# Side-chain chemistry at a nanobody interface with a PadR family regulator

The starting design is a nanobody that lies across a strand region, a short helix and the adjoining loops of its target, a PadR family transcriptional regulator from Arthrobacter echini. All structures and binding effects described here are computed rather than measured, and may be mistaken.

Target sequence: MRTILRYVSDGAWPLQWIRACLELAVLGSVIEAPLHGYGIAQHLEGRGFGRLKGGSLYPVLARLENAGHVEAAWQQGDFGPSRKYYTITGAGRRYLTDGLTQWKALARALDPAEEL

Starting nanobody: QVQLVESGGGLAKPGGSLRLSCVATGTLSDIVDEGWYRQAPGKDRELVAEIFANGHKIYADSVKGRFTISRDDAKNAVYLQMSDLKSEDTAVYYCNINILVWSGGKKKIKQYWGQGTRVTVSS

Here is the predicted structure of the unmutated complex.
Amino acid sequence: MRTILRYVSDGAWPLQWIRACLELAVLGSVIEAPLHGYGIAQHLEGRGFGRLKGGSLYPVLARLENAGHVEAAWQQGDFGPSRKYYTITGAGRRYLTDGLTQWKALARALDPAEEL
Amino acid sequence: QVQLVESGGGLAKPGGSLRLSCVATGTLSDIVDEGWYRQAPGKDRELVAEIFANGHKIYADSVKGRFTISRDDAKNAVYLQMSDLKSEDTAVYYCNINILVWSGGKKKIKQYWGQGTRVTVSS
């Protein structure tokens, strides 16, 4: 029988919940201004999502970019490390708005006191 | 065009303090972040501290708890308060501003750098 490793999220919520909403969280982080990946990770940590590693964050950014919800903005050549900044698109803003509405509806559906 | 002027560098003893200032002039629209980098002899330029347009701040692990970044939007200024200085902090410190621009039909980040201010920490 294989041992199941347990790990504790260092965020405010269970890891499974964070994973399920991470696309929306990332979009929210760039709604007001572009951020690079490290800036997104730090922003989300400050909002209670815990410390995100590149292995968790960058696949989400790739999916959002492939879906047209964010765009890359590249630094023009200079000194220092090259960085990829992410800007939200119009489609990304709509996806975030719709997603937040659906998460609220899901929360209502989970509550046995709510009528459907 | 953006022009950055740094000041406040100099010589300090270990355990001492310095405050770096960077004043920006020119067309300052669509700033995405601003901050401080440093370059020691024979090393690559590295991030020290950064403040984003939304006010969030990040620091290199080596300076956390000792350095504080701040900005004054009315003066277009960015500051680095350096405390508990160590010999490893010896470097040229550069102010940096990143601006979102359209170029060639796509969004790009244009960087602006100051000329640098030297910080030397020695006993």

Residues are numbered sequentially along each chain, without an antibody numbering scheme. CDR3 runs beside the target's strand at A73 to Q76, CDR2 covers target L35 to H43, and CDR1 meets target P34 and Y85. The framework contributes Y37, which hydrogen-bonds to target R83, and R45 and W113, which lie against target F79. Every mutation is made in the binder and judged against the baseline, the best design up to that point.

## CDR3 and the target's strand

The first design, K107I, replaces a lysine that forms a salt bridge with target E71. With this mutation, the binder is predicted to bind less strongly. No reliable bound arrangement emerges, so the loss of charge pairing is only a plausible cause.

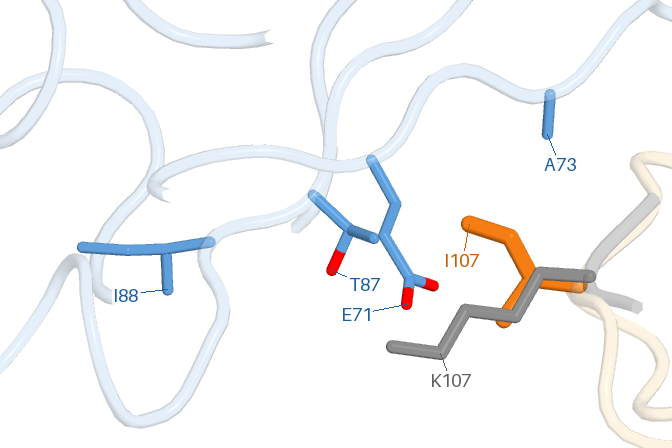
Binder mutation K107I near target E71, A73, T87 and I88, with the old side chain gray, the new one orange and target residues blue. Only one of the repeated predictions is pictured each time, with dashes for its possible hydrogen bonds; some don't hold up in repeat predictions, and the text doesn't count them.

I109V shortens a residue that touches target A73, W74, Q75 and Y85 and makes backbone hydrogen bonds to W74 and Q76. Predicted binding improves, and I109V enters the baseline. Valine keeps those bonds and the Q75 and Y85 contacts, while binder N54 gains contact with target A33. A smaller β-branched residue may preserve the strand pairing with less crowding.

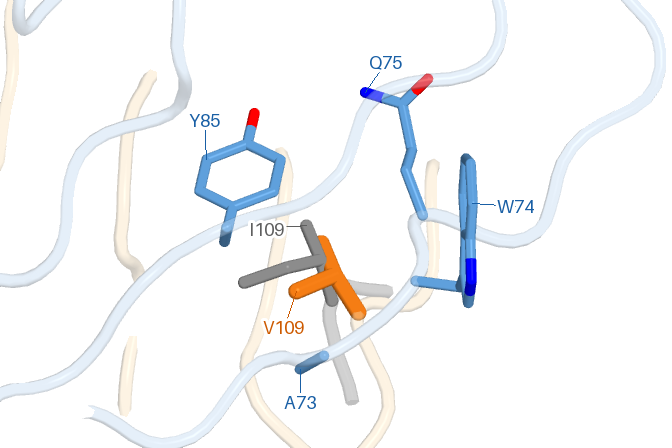
I109V beside target A73, W74, Q75 and Y85.

The next design combines N54L, at that A33 contact, with Q111L, which removes a glutamine hydrogen-bonded to target Q75. It is predicted to bind more weakly than the baseline. L54 shifts to target E32, and L111 rests on Q75 with a backbone bond to Q76, but binder K107 loses its salt bridge. Neither mutation can be blamed alone.

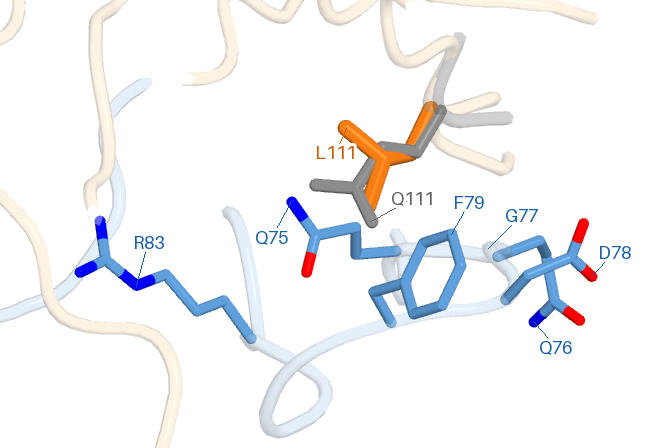
Q111L among target Q75 to F79 and R83.

V109Q and Q111S together alter the strand-pairing valine and the glutamine beside target Q75. Their predicted effect is strongly detrimental, and the binder cannot be placed with confidence. Losing the valine's nonpolar surface could be responsible, although this pair does not isolate it.

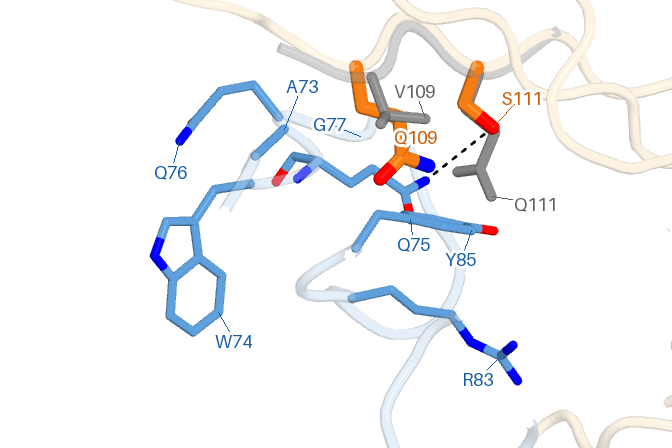
V109Q and Q111S with target A73 to G77, R83 and Y85.

Y59N changes a CDR2 residue that only grazes target Y38, and accompanies V109L in the paired strand. Upon these mutations, the complex is expected to form far less readily. N59 remains peripheral. L109 touches target A73, Q75 and Y85, but its backbone bonds disappear, as does binder K107's salt bridge. Leucine, lacking a β-branch, may hold the strand less well, though Y59N could contribute.

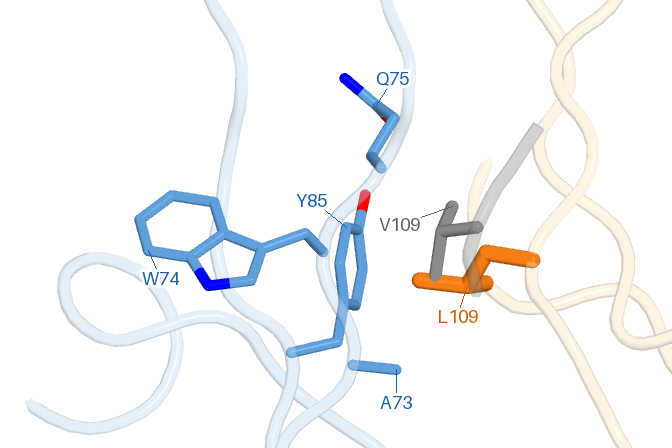
V109L beside target A73, W74, Q75 and Y85.

Q111F puts a ring in place of the amide bonded to target Q75. This variant's predicted binding is much weaker than the baseline's. Phenylalanine contacts target Q75 and R83 but cannot replace the hydrogen bond, and binder N98 loses its own bond to Q75. The bulky ring probably disturbs this polar cluster.

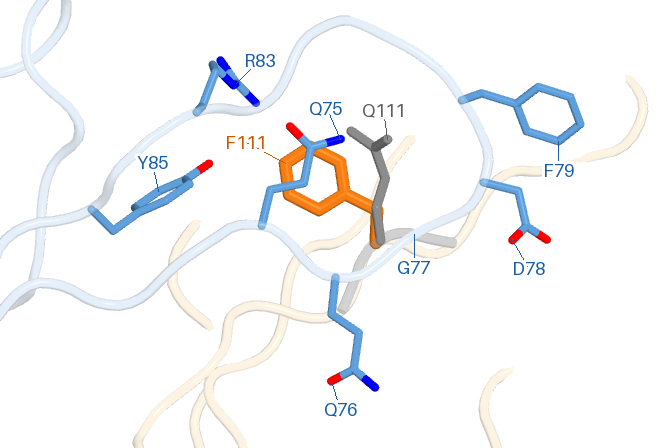
Q111F among target Q75 to F79, R83 and Y85.

## Loop contacts around target Y85 and E71

D33Y replaces an aspartate hydrogen-bonded to target Y85, while K107H replaces the lysine paired with target E71. With both, the binder is expected to bind far less strongly, and no dependable complex is obtained. Tyrosine may crowd Y85, and histidine is shorter than lysine and mostly uncharged, but the two effects cannot be separated.

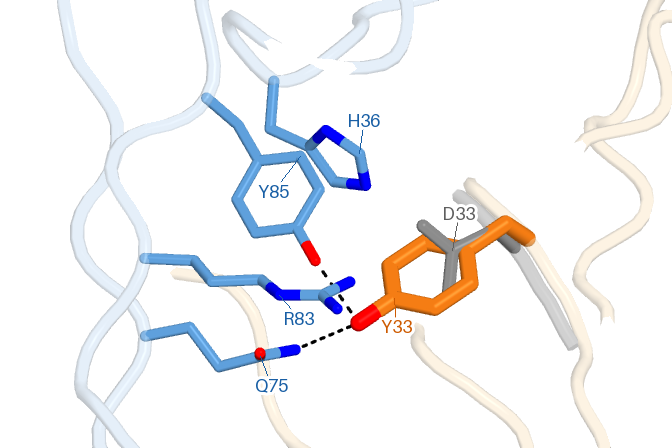
D33Y with target H36, Q75, R83 and Y85.

N54G removes the side chain touching target A33, and K108I changes the one lying against target Q76. The predicted verdict is improved binding, and both join the baseline. G54 merely brushes target E32 and A33, while I108 keeps the Q76 contact. Glycine may relax the CDR2 turn, or isoleucine may favor an extended CDR3; the contacts do not settle which matters.

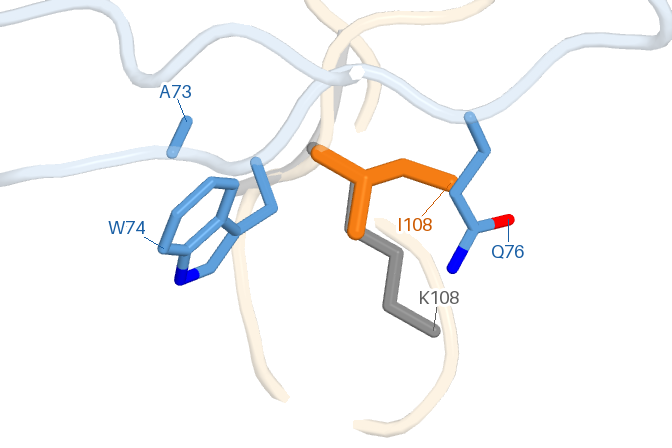
K108I beside target A73, W74 and Q76.

K107R alters a lysine that, in the new baseline's model, only skims target E71 to W74. This design is predicted to bind about as strongly as the baseline, which is retained. Arginine lightly touches target A73 and W74. Keeping a long, positive side chain appears sufficient, even without a firm salt bridge.

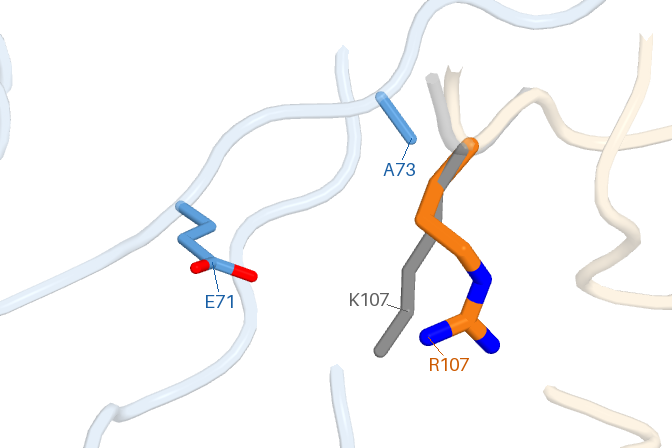
K107R near target E71 and A73.

L100Q changes a CDR3 leucine in faint contact with target A73 and T87. Its predicted effect is neutral, so it is not adopted. Glutamine stays just as peripheral, also brushing target P34, which suggests that little depends on a hydrophobic residue here.

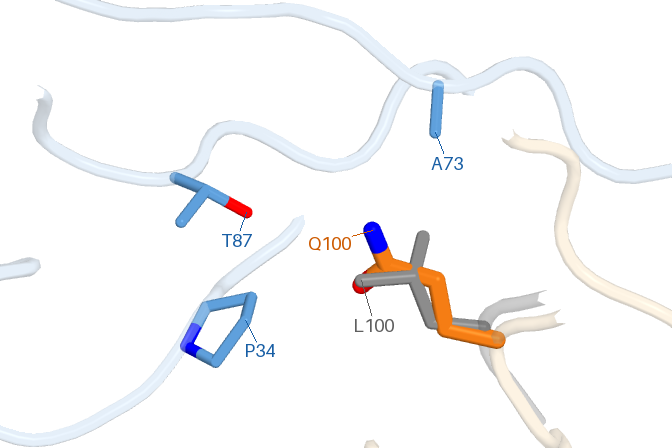
L100Q near target P34, A73 and T87.

D33A removes the carboxylate bonded to target Y85. The complex is expected to form about as readily, and the baseline stands. Alanine still touches Y85, while binder L47, H56 and I58 gain contacts with target Y38, L35 and G39, respectively. The hydrogen bond seems dispensable, perhaps because these contacts compensate.

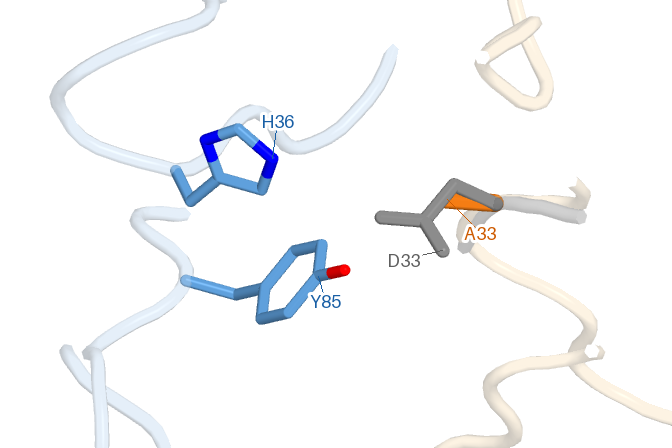
D33A with target H36 and Y85.

V32T changes a valine resting on target P34 and Y85, and F52L a ring covering target L35, H36 and G39. Predicted binding for this variant is far weaker. T32 keeps both neighbors, but L52 loses H36 and binder H56 loses target H43, despite a new salt bridge from binder D33 to target R83. Reduced coverage by CDR2 is a likely cause, although threonine's polarity may also cost something.

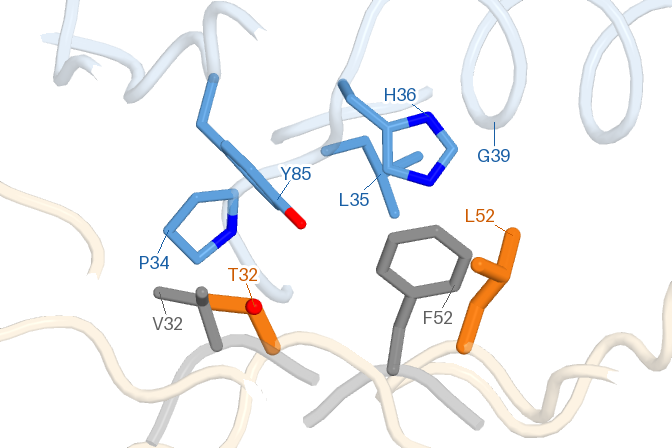
F52L and V32T with target P34, L35, H36, G39 and Y85.

K107V again replaces the lysine at the margin of target E71 to W74. With valine there, the binder is predicted to bind less strongly. Valine makes only glancing contact with target A73 and W74, so local packing explains little. Taken with isoleucine and arginine, the result suggests a preference for length and positive charge near E71.

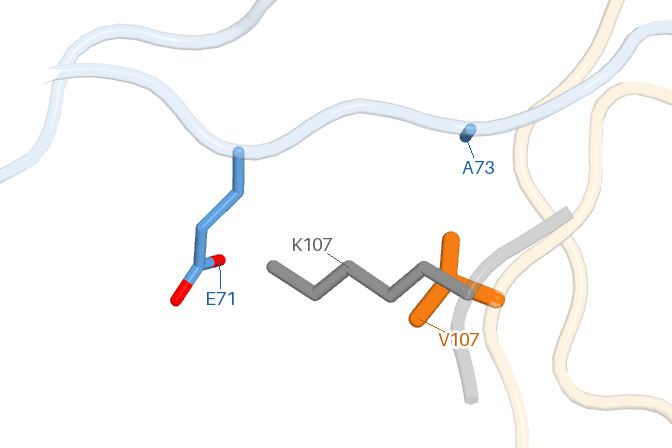
K107V near target E71 and A73.

## The target's helix and the neighboring contacts

H56F replaces a CDR2 histidine lying against Q42 and H43 of the target's helix. Predicted binding improves, and the mutation is carried forward. Phenylalanine keeps both contacts, and binder E50 now also nestles against target H36. A larger, less polar ring may cover this surface at a lower cost in lost hydration.

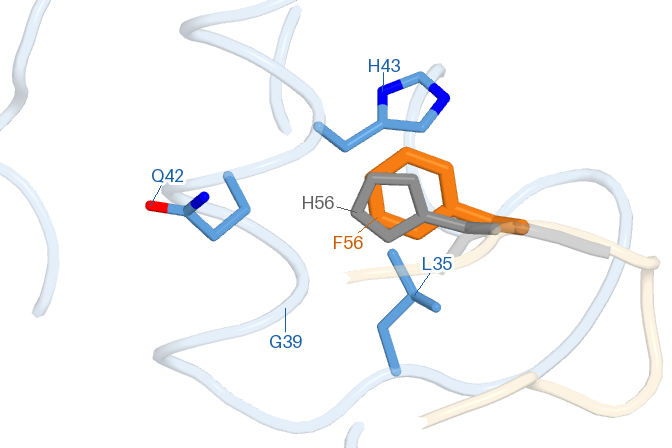
H56F with target L35, G39, Q42 and H43.

Q111S, now alone, shortens a glutamine that contacts target Q75 and bonds through its backbone to Q76. The design is predicted to match the baseline and is not kept. Serine preserves both interactions and hydrogen-bonds to Q75, so a small polar residue seems adequate. This points toward V109Q as the main liability in the earlier pair, though the baseline has since changed.

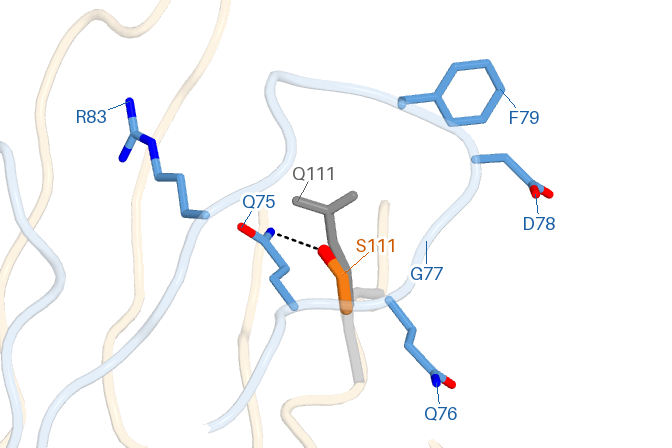
Q111S among target Q75 to F79 and R83.

E34R, at a position with no persistent target contact, is combined with Q111S at the Q75 and Q76 contact. The predicted effect is neutral, leaving the baseline in place. R34 also makes no lasting contact, and S111 retains only a hydrogen bond to Q75. The charge reversal is probably tolerated because it does not engage the target.

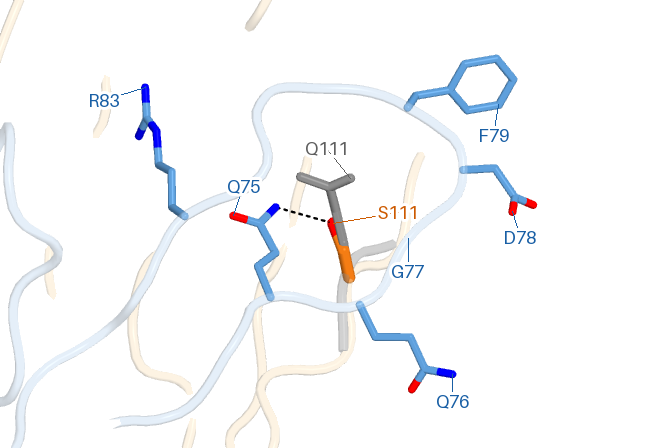
Q111S, from the design with E34R, among target Q75 to F79 and R83.

V32L enlarges the residue against target P34 and Y85. The complex is expected to form as readily as before, and valine stays. Leucine keeps the same partners, and binder V109 adds contacts with target A73 and W74 without evident benefit. Either aliphatic side chain appears to suit this patch.

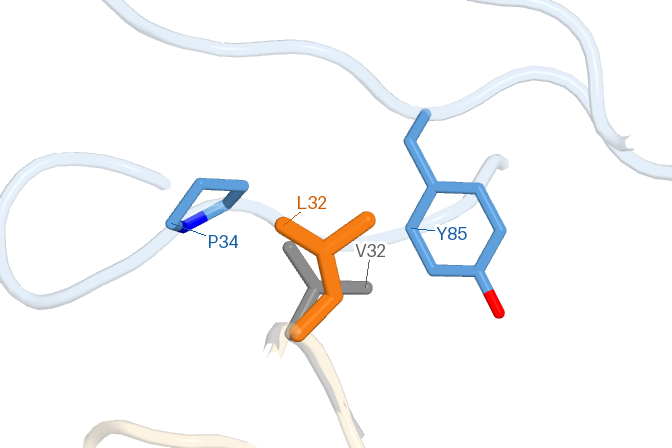
V32L with target P34 and Y85.

E50Y replaces a glutamate that hydrogen-bonds to target H36 and forms a salt bridge with target R83, while I108Q changes the residue against target Q76. This variant's predicted binding falls far below the baseline's. Y50 finds no stable partner, and Q108 only grazes target A73, W74 and Q76. Losing the glutamate's interactions is the likelier cause, but is not tested alone.

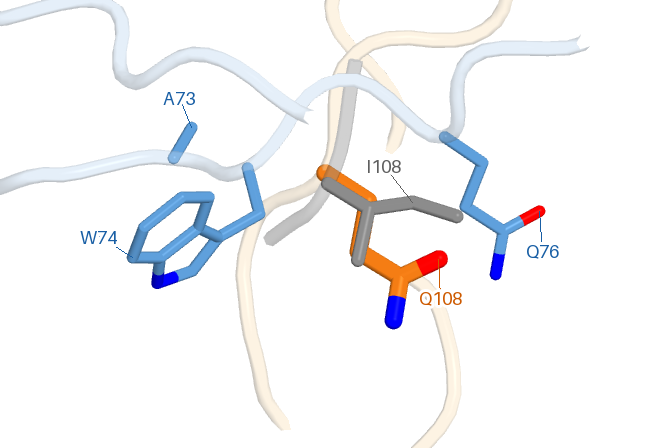
I108Q beside target A73, W74 and Q76.

F52M exchanges the ring over target L35, H36 and G39 for a flexible chain. With this mutation, the binder is predicted to bind less strongly. Methionine keeps only L35, and binder E50 and I58 lose packing against target H36 and Q42, respectively. New contacts from binder D33 to target R83 and binder Q111 to target G77 do not make up for it. As with leucine, the missing flat ring seems to leave H36 poorly covered.

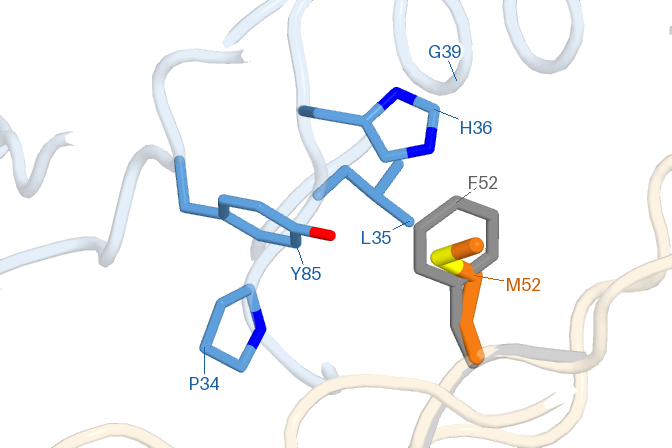
F52M with target P34, L35, H36, G39 and Y85.

## The interface as a whole

The best design carries N54G, H56F, K108I and I109V. It is predicted to bind much more strongly than the start, with a confidently modelled interface that includes the salt bridge from binder K107 to target E71.

Final nanobody: QVQLVESGGGLAKPGGSLRLSCVATGTLSDIVDEGWYRQAPGKDRELVAEIFAGGFKIYADSVKGRFTISRDDAKNAVYLQMSDLKSEDTAVYYCNINILVWSGGKKIVKQYWGQGTRVTVSS

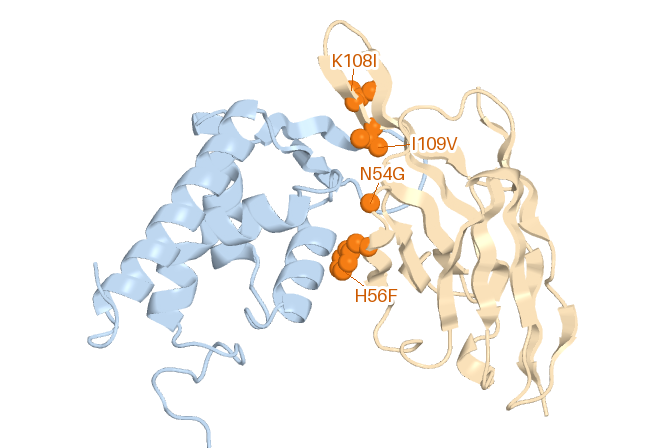
The final complex, with the target pale blue, the binder pale orange and side chains that differ from the start as orange spheres.

The predictions favor a binder that pairs its CDR3 backbone with target W74 and Q76, using a compact valine at 109, a polar glutamine or serine at 111 beside target Q75, and lysine or arginine at 107 near target E71. On the other side, they favor phenylalanine at 52 over target L35, H36 and G39, phenylalanine at 56 against target Q42 and H43, and probably glutamate at 50 between target H36 and R83. Valine or leucine suits position 32, and G54 and I108 are supported only as a pair. The framework contacts with target F79 and R83 persist but are untested.

Binder positions 34 and 100 appear tolerant, and 33 accepts alanine. The changes to avoid, by these predictions, are a branched hydrophobic residue at 107, a bulky ring at 111 and loss of the ring at 52. Longer side chains at 109 and tyrosine at 33 or 50 are also suspect, although that evidence comes only from paired mutations.